Biochemist: The target is the ATP-binding protein of a bacterial sn-glycerol-3-phosphate ABC transporter: MTTVTLTNLEKRYPNGYQAISTLNLSIEQGEMVVLVGPSGCGKSTLLRMIAGLETITDGDLLIDNRRVNEHEPSERDIAMVFQNYALYPHMSVYDNMAYGLRNRKVPKAEIIARVDRAAHMLEISHLLDRKPKELSGGQRQRVAMGRAIVRDPKVFLFDEPLSNLDAKLRVQMRLEIKKLQQKLATTSVYVTHDQVEAMTLADKLVVITKVI

The starting design is a 72-residue minibinder: MKKRQIRIAFQEEMTEEEKKEFFDYWLEKLREFLRENGIDDPEEFPFAVQMYEGGEFIRGYYANLGPEDFPQ

Modelled complex:
């Protein structure tokens, strides 16, 4: 059972700016929690704090009931889909998905199995030999998600993954993300400024007001 | 979809009127969403809208189920 618990969580930058001013939140196993708010409201900062890419000033972050405040990102067993998909244009879909596992020296047979399973789940098994330029925007999004899925994380993090897409593709990809999260049932945190995305995707919606 | 929860977390000071307007806005947004998804009477569907300031609970609305069914 994987949960994420924030207890009196705070983030203050050295210049005195308080990005997060005491937040309590429980994220249950398999729950999709969506953080929504305007630019600068602290939602991306919060996501980065969960990922271990941003320090915690005060309070506690528990993943699977273990306090992880000082753990390195690699120790938290999380995977993040960034706002910019950043696929390696010279690598095949397979190689893009395998990249992180190779860097961690996962055995080749296990890499093949994980990539094949993720590709099947994402309905991109027929695209494994292609390169990113040969893919639609939606297919590239699926490959980006595949890179995270192959790690088999306890928590899946989405950092405005659709913000760079045109409106029509965004609607399509929103449904794809919802379908995928329901299929994976992995505890997930999703950040967006789009209220329609938030309402559509969330099991629990957290509306964060702007922090000055 | 078996229940729905909205939490509003204020990170800035607002007047009581502004808080109420913000709360009522999200409450109605949730009702509209439920109707759009085939729920004829939103009040018969389990949902909550909860508002917090600095981690402290200040306002909530609950339909069909009570506060114990919508933990923080």
């Amino acid at each position: 059972m994987t949960t994420v618990t924030l207890t009196n969580l705070e983030k203050r930058y050295p210049n005195g700016y308080q990005a997060i001013s005491t937040l309590n939140l429980s994220i249950e196993q398999g729950e999709m929690v969506v953080l929504v708010g305007p630019s600068g409201c602290g939602k991306s900062t919060l996501l980065r704090m969960i990922a271990g890419l941003e320090t915690i000033t005060d309070g506690d972050l528990l993943i699977d009931n273990r306090r992880v405040n000082e753990h390195e990102p690699s120790e938290r067993d999380i995977a993040m889909v960034f706002q910019n998909y950043a696929l390696y244009p010279h690598m095949s879909v397979y190689d893009n998905m395998a990249y992180g596992l190779r860097n961690r020296k996962v055995p080749k047979a296990e890499i093949i199995a994980r990539v094949d399973r993720a590709a099947h789940m994402l309905e991109i098994s027929h695209l494994l030999d292609r390169k990113p330029k040969e893919l639609s925007g939606g297919q590239r999004q699926r490959v980006a998600m595949g890179r995270a899925i192959v790690r088999d994380p306890k928590v899946f993090l989405f950092d405005e993954p659709l913000s760079n897409l045109d409106a029509k593709l965004r609607v399509q990809m929103r449904l794809e993300i919802k379908k995928l999260q329901q299929k994976l049932a992995t505890t997930s945190v999703y950040v967006t400024h789009d209220q329609v995305e938030a309402m559509t995707l969330a099991d629990k919606l957290v509306v964060i007001t702007k922090v000055i | 979809m078996k229940k729905r929860q909205i939490r509003i977390a204020f990170q800035e000071e607002m007047t009581e009127e502004e808080k109420k307007e913000f709360f009522d806005y999200w409450l109605e947004k949730l009702r509209e969403f439920l109707r759009e998804n085939g729920i004829d009477d939103p009040e018969e569907f389990p949902f909550a809208v909860q508002m917090y300031e600095g981690g402290e609970f200040i306002r909530g609305y609950y339909a069909n189920l009570g506060p114990e069914d919508f933990p923080q």

Where do they meet?

Structural biologist: The binder's first strand pairs with the target strand running from Lys204 to Thr209, while its first helix covers that strand and the target's helical residues Gln195, Met199 and Thr200. All structures and changes in binding here are computed predictions, not measurements.

Biochemist: What happens on changing the binder's glutamine 5 to arginine?

Structural biologist: That is predicted to weaken binding greatly. Gln5 rests against target Lys204 and pairs its backbone with target Leu205, whereas the mutant cannot be placed reliably. Repulsion from Lys204 may contribute.

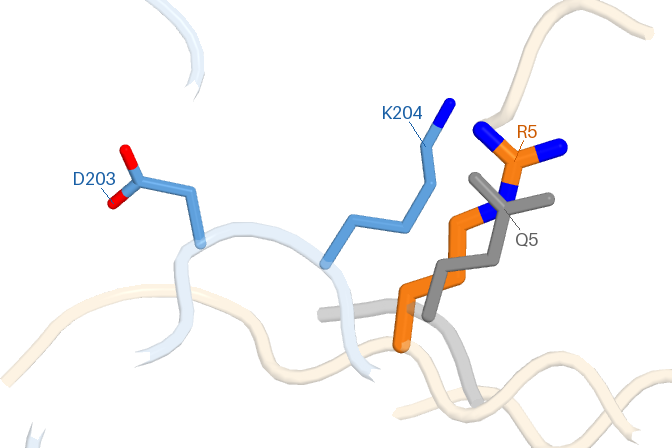
Glutamine 5 to arginine, with the old side chain gray, the new one orange, and target Asp203 and Lys204 blue. Each close-up shows one of several predicted models, with close polar atoms joined by dashes; some don't hold up in repeat predictions, and the text doesn't count them.

Biochemist: And isoleucine 8 to threonine?

Structural biologist: The mutant is predicted to bind far more weakly. Ile8 sits against target Val207, and no dependable complex emerges with threonine, which may be too small and polar for that spot.

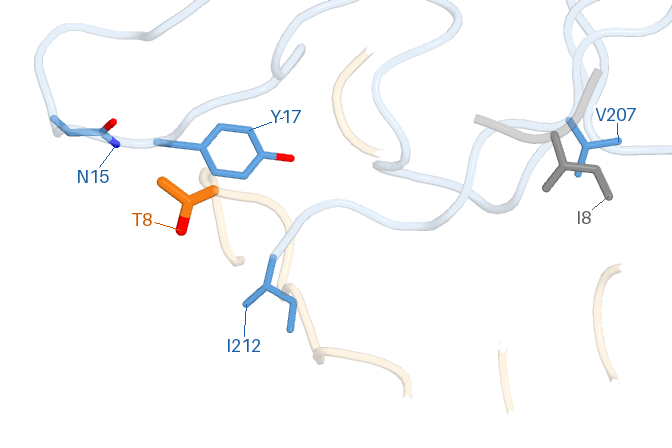
Isoleucine 8 to threonine, overlaid on the earlier pose, with target Asn15, Tyr17, Val207 and Ile212.

Biochemist: What about glutamine 5 to tyrosine?

Structural biologist: It is predicted to impair binding. Tyrosine keeps the contacts with target Lys204 and Leu205, but binder Gln72 loses its backbone hydrogen bond to Lys204, perhaps because the ring disturbs that lysine.

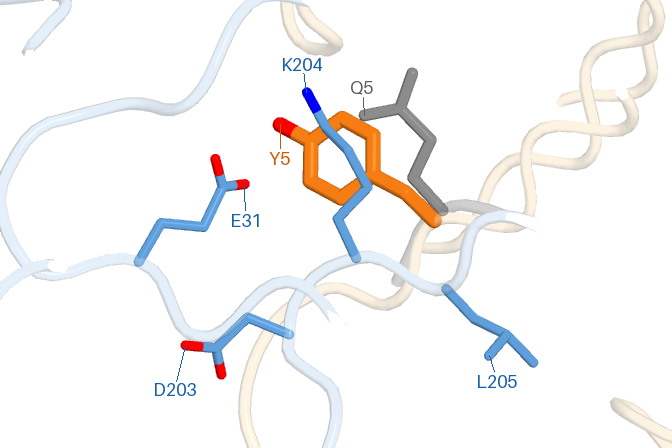
Glutamine 5 to tyrosine, with target Glu31, Asp203, Lys204 and Leu205.

Biochemist: How does arginine 7 to tryptophan fare?

Structural biologist: Binding is predicted to weaken. Tryptophan preserves the strand pairing and touches target Asn24, Leu25 and Val206, but lacks arginine's hydrogen bond to the Asn24 backbone. Binder Ile6, Gln11 and Gln72 also lose contacts, suggesting that the bulk unsettles the wider interface.

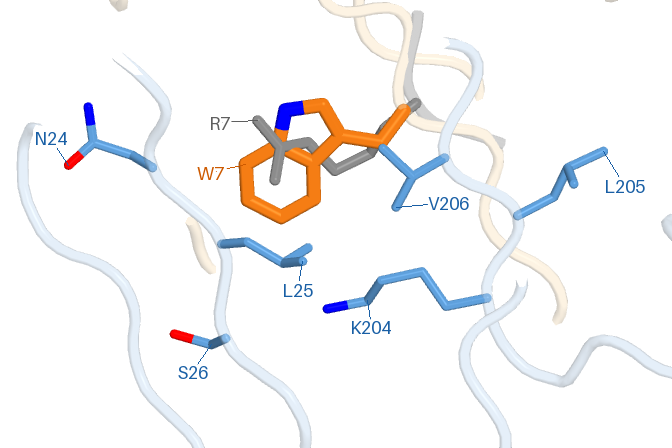
Arginine 7 to tryptophan, with target Asn24, Leu25 and Val206.

Biochemist: Isoleucine 8 to tyrosine?

Structural biologist: This substitution is predicted to impair binding severely, leaving the binder's placement uncertain. Taken with threonine, it suggests that target Val207 prefers a compact, nonpolar neighbour.

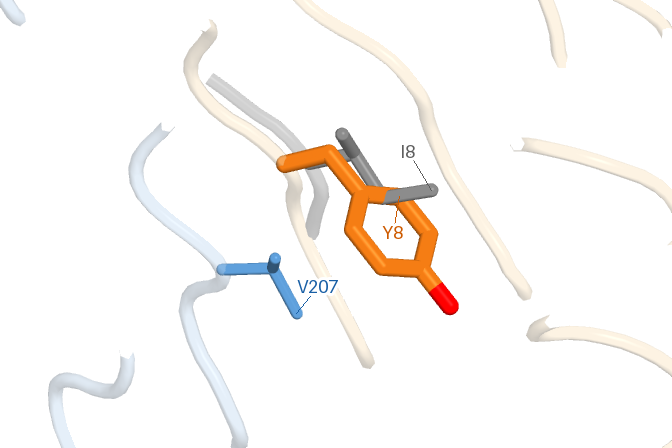
Isoleucine 8 to tyrosine, overlaid on the earlier pose beside target Val207.

Biochemist: In the helix, what does phenylalanine 33 to leucine do?

Structural biologist: It is predicted to weaken binding sharply. Phe33 covers target Met199 and Thr200, and the mutant has no convincing bound arrangement. Leucine is also hydrophobic, so the ring's size or shape probably matters.

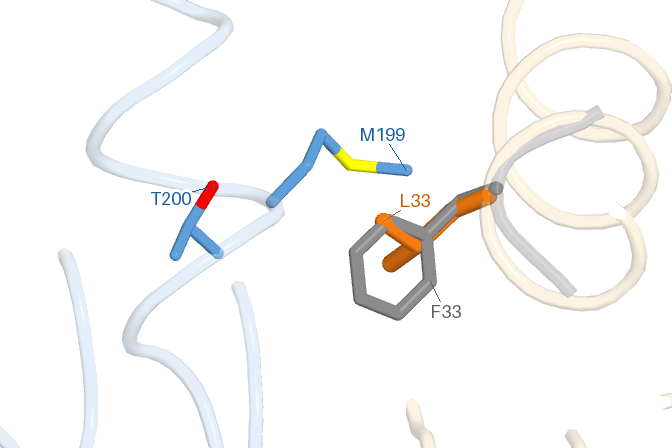
Phenylalanine 33 to leucine, with target Met199 and Thr200.

Biochemist: And glutamate 12 to phenylalanine?

Structural biologist: That mutant is predicted to bind much more weakly. Glu12, in the loop after the first strand, lies against target Lys210. With phenylalanine, the complex is too uncertain to assign contacts.

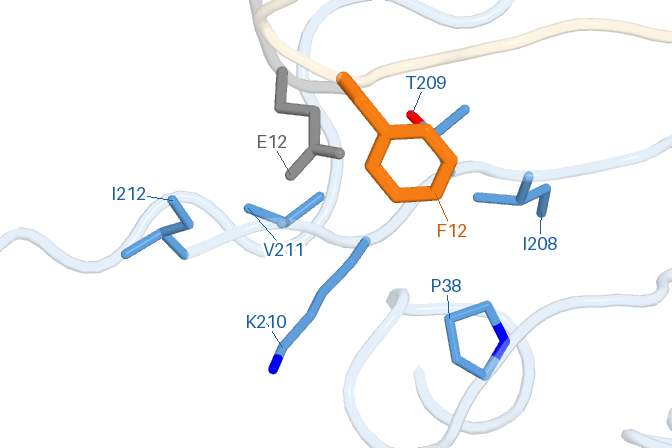
Glutamate 12 to phenylalanine, overlaid on the earlier pose near target Thr209, Lys210 and Val211.

Biochemist: What about isoleucine 8 to lysine?

Structural biologist: Binding is predicted to weaken drastically, with no reliable placement. A charged side chain is presumably another poor replacement for isoleucine against target Val207.

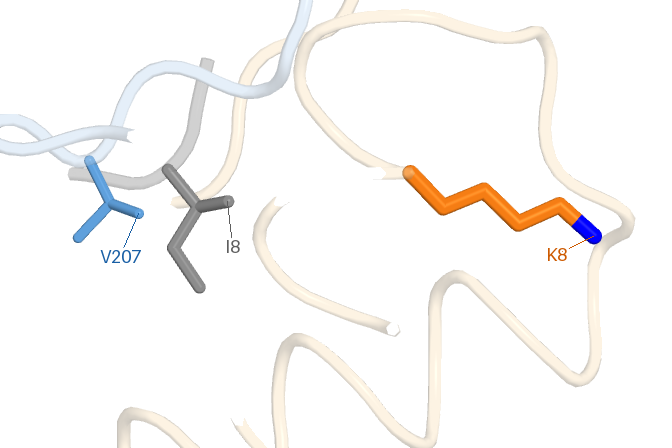
Isoleucine 8 to lysine, overlaid on the earlier pose beside target Val207.

Biochemist: Arginine 4 to tyrosine?

Structural biologist: This is predicted to strengthen binding. Arg4, on the first strand, hydrogen-bonds to the backbones of target Met199 and Ala202 but sits near the target's positive Lys178. Tyrosine keeps the Met199 bond and packs against that residue, so charge relief and packing may both help. Binder Ala9 and Lys29 gain contacts, while Ile6 and Gln72 lose some. The mutant becomes the current lead.

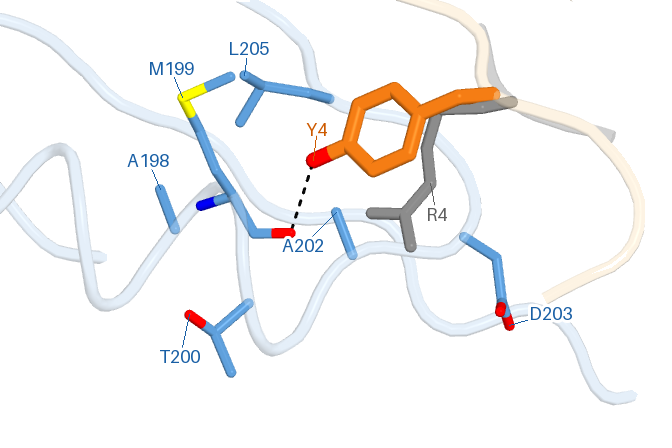
Arginine 4 to tyrosine, with target Met199 and Ala202.

Biochemist: On that background, what does glycine 55 to histidine do?

Structural biologist: It is predicted to impair binding heavily. This loop glycine makes backbone hydrogen bonds to target Thr22 and Asn24, and the mutant finds no trustworthy fit. A side chain may crowd the loop or alter its shape.

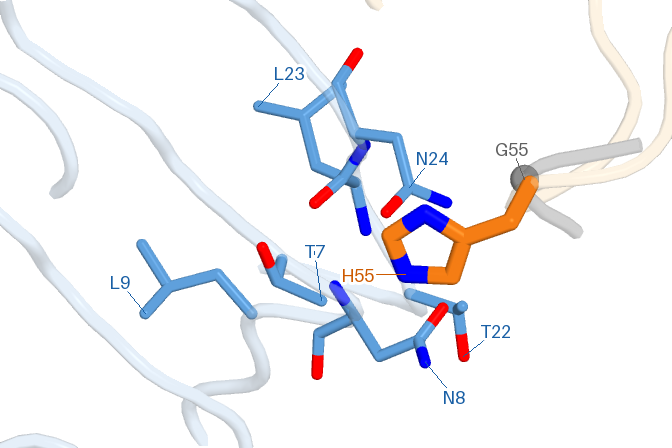
Glycine 55 to histidine, overlaid on the earlier pose near target Thr22, Leu23 and Asn24.

Biochemist: And glutamine 5 to isoleucine?

Structural biologist: The mutant is predicted to bind far more weakly than the current lead, and its position is unresolved. Since arginine and tyrosine also fall short, a slender, neutral, polar side chain may suit target Lys204.

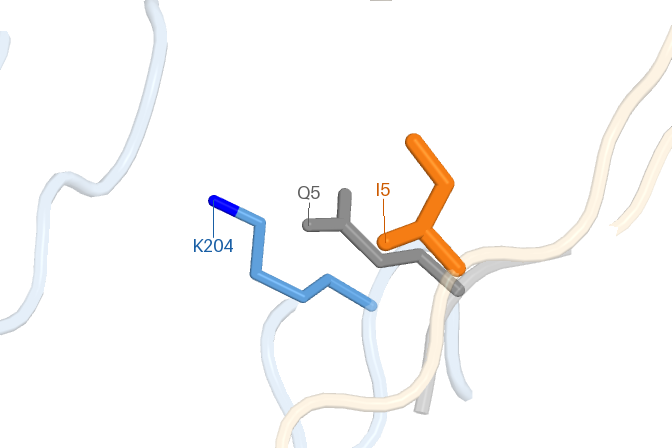
Glutamine 5 to isoleucine, overlaid on the earlier pose beside target Lys204.

Biochemist: How about tyrosine 4 to isoleucine?

Structural biologist: That is predicted to weaken binding. Tyrosine's hydrogen bond and packing with target Met199 disappear, and isoleucine makes no lasting contact. Binder Gln11, Glu12 and Trp26 lose contacts too. Tyrosine apparently offers more than the absence of charge.

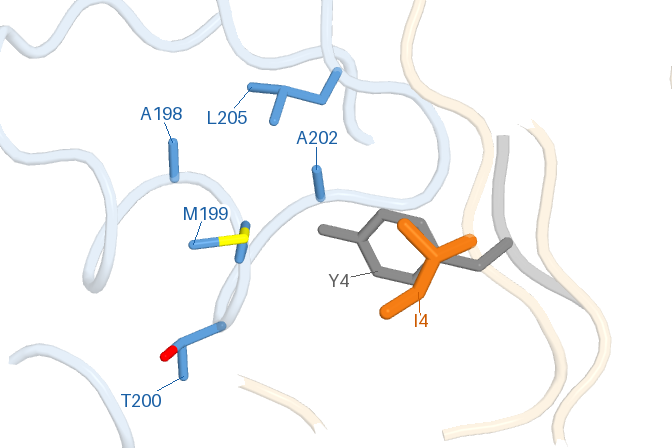
Tyrosine 4 to isoleucine, with target Met199 and Ala202.

Biochemist: With Tyr4 present, what does glutamate 12 to phenylalanine do?

Structural biologist: Again it is predicted to impair binding severely. Glu12 touches target Val211 in the current lead, while the mutant yields no credible complex. The ring may be too bulky here.

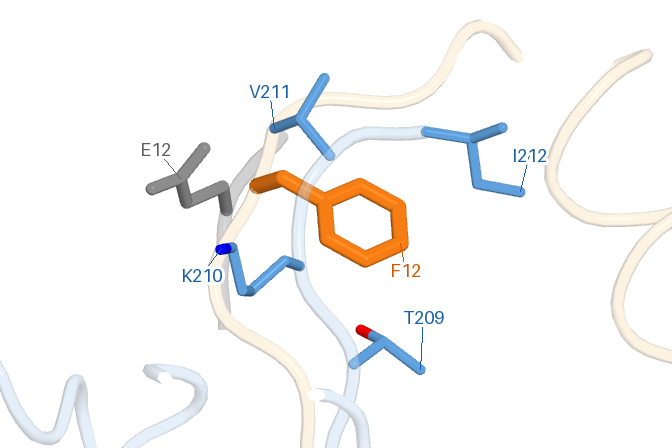
Glutamate 12 to phenylalanine, overlaid on the earlier pose near target Lys210, Val211 and Ile212.

Biochemist: Phenylalanine 10 to valine?

Structural biologist: The substitution is predicted to improve binding. Phe10, on the first strand, presses on target Thr209, which valine only grazes. However, binder Met14 now reaches Thr209, Gln11 packs against target Ser21, and Gln72 regains its bond to target Lys204, although Gly55 loses its bond to target Thr22. The smaller residue may let its neighbours settle closer. Val10 joins Tyr4 in the current lead.

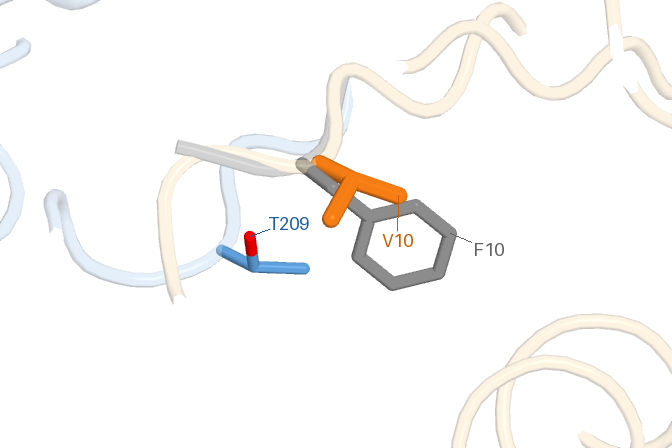
Phenylalanine 10 to valine, with target Thr209.

Biochemist: What about arginine 7 to isoleucine?

Structural biologist: This mutant is predicted to bind more tightly. Isoleucine keeps the backbone pairing with target Leu205 and Val207, and leans on Lys204 instead of Val206. Arginine's hydrogen bond to the target's Asn24 backbone goes, but binder Gln72 supplies one. Isoleucine favors strands and may fit more neatly than the larger arginine or tryptophan. It is carried forward.

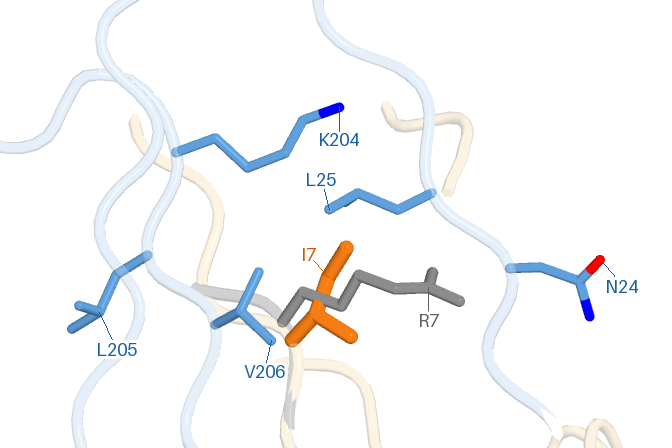
Arginine 7 to isoleucine, with target Asn24, Lys204, Leu205 and Val206.

Biochemist: And glutamate 12 to valine?

Structural biologist: Predicted binding is essentially unchanged. Valine still touches target Lys210 and Val211, but gives up the Thr209 contact and a hydrogen bond to the Val211 backbone. The charge therefore seems dispensable, making bulk the likelier problem with phenylalanine. The current lead keeps Glu12.

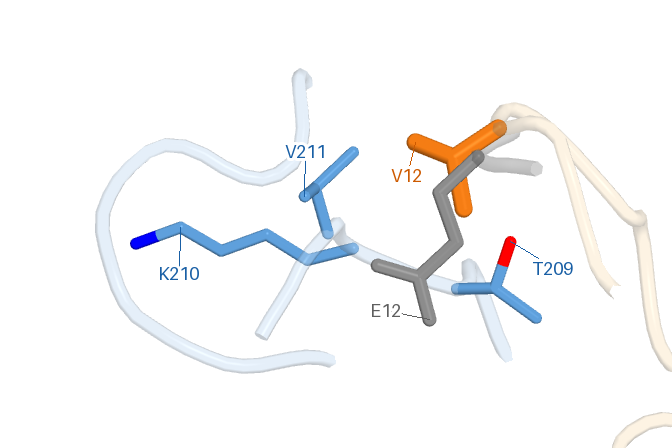
Glutamate 12 to valine, with target Thr209, Lys210 and Val211.

Biochemist: What does lysine 3 to alanine do?

Structural biologist: It is predicted to weaken binding greatly, with no dependable placement. Lys3, just before the first strand, has no persistent target contact, so the contacts do not explain this.

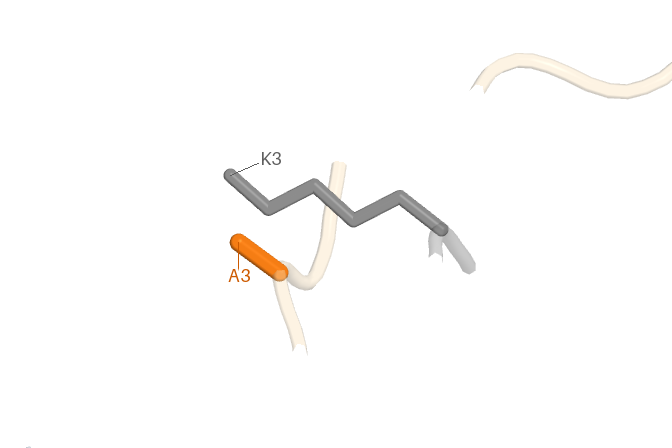
Lysine 3 to alanine, overlaid on the earlier pose.

Biochemist: Which design comes out best overall?

Structural biologist: The one combining arginine 4 to tyrosine, phenylalanine 10 to valine and arginine 7 to isoleucine: MKKYQIIIAVQEEMTEEEKKEFFDYWLEKLREFLRENGIDDPEEFPFAVQMYEGGEFIRGYYANLGPEDFPQ

It is predicted to bind far more tightly than the start, and its interface is modelled with confidence.

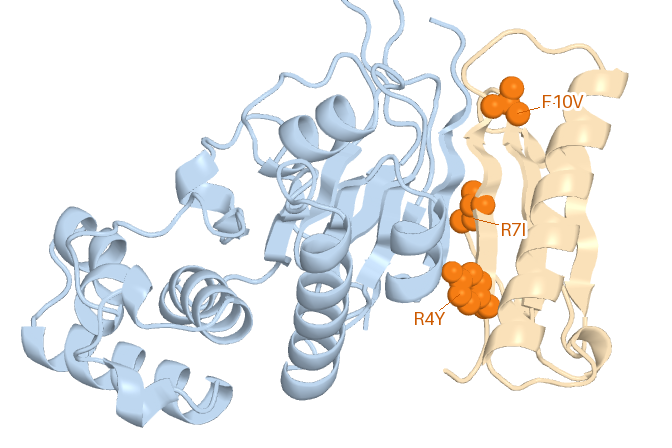
The whole final complex, with the target pale blue, the binder pale orange, and side chains that differ from the start as orange spheres.

Biochemist: So what does this target want from a binder?

Structural biologist: The predictions favor a strand whose positions 5, 7 and 9 pair with the backbone of target Leu205, Val207 and Thr209. Alongside it, binder Phe22, Tyr25, Trp26, Lys29, Leu30 and Phe33 form a largely hydrophobic helix face over the target's Gln195, Met199 and neighbouring strand. Binder Gln11 and Gln72 add hydrogen bonds around target Ser21 and Asn24.

On the binder, they favor tyrosine at 4, glutamine at 5, isoleucine at 7 and 8, the smaller valine at 10, glutamate or valine at 12, phenylalanine at 33 and glycine at 55. Lys3 is worth keeping, though the reason is unclear. They disfavor arginine at 4 or 5, near the target's lysines, large rings at 5, 7, 8 or 12, and polar or charged residues at 8.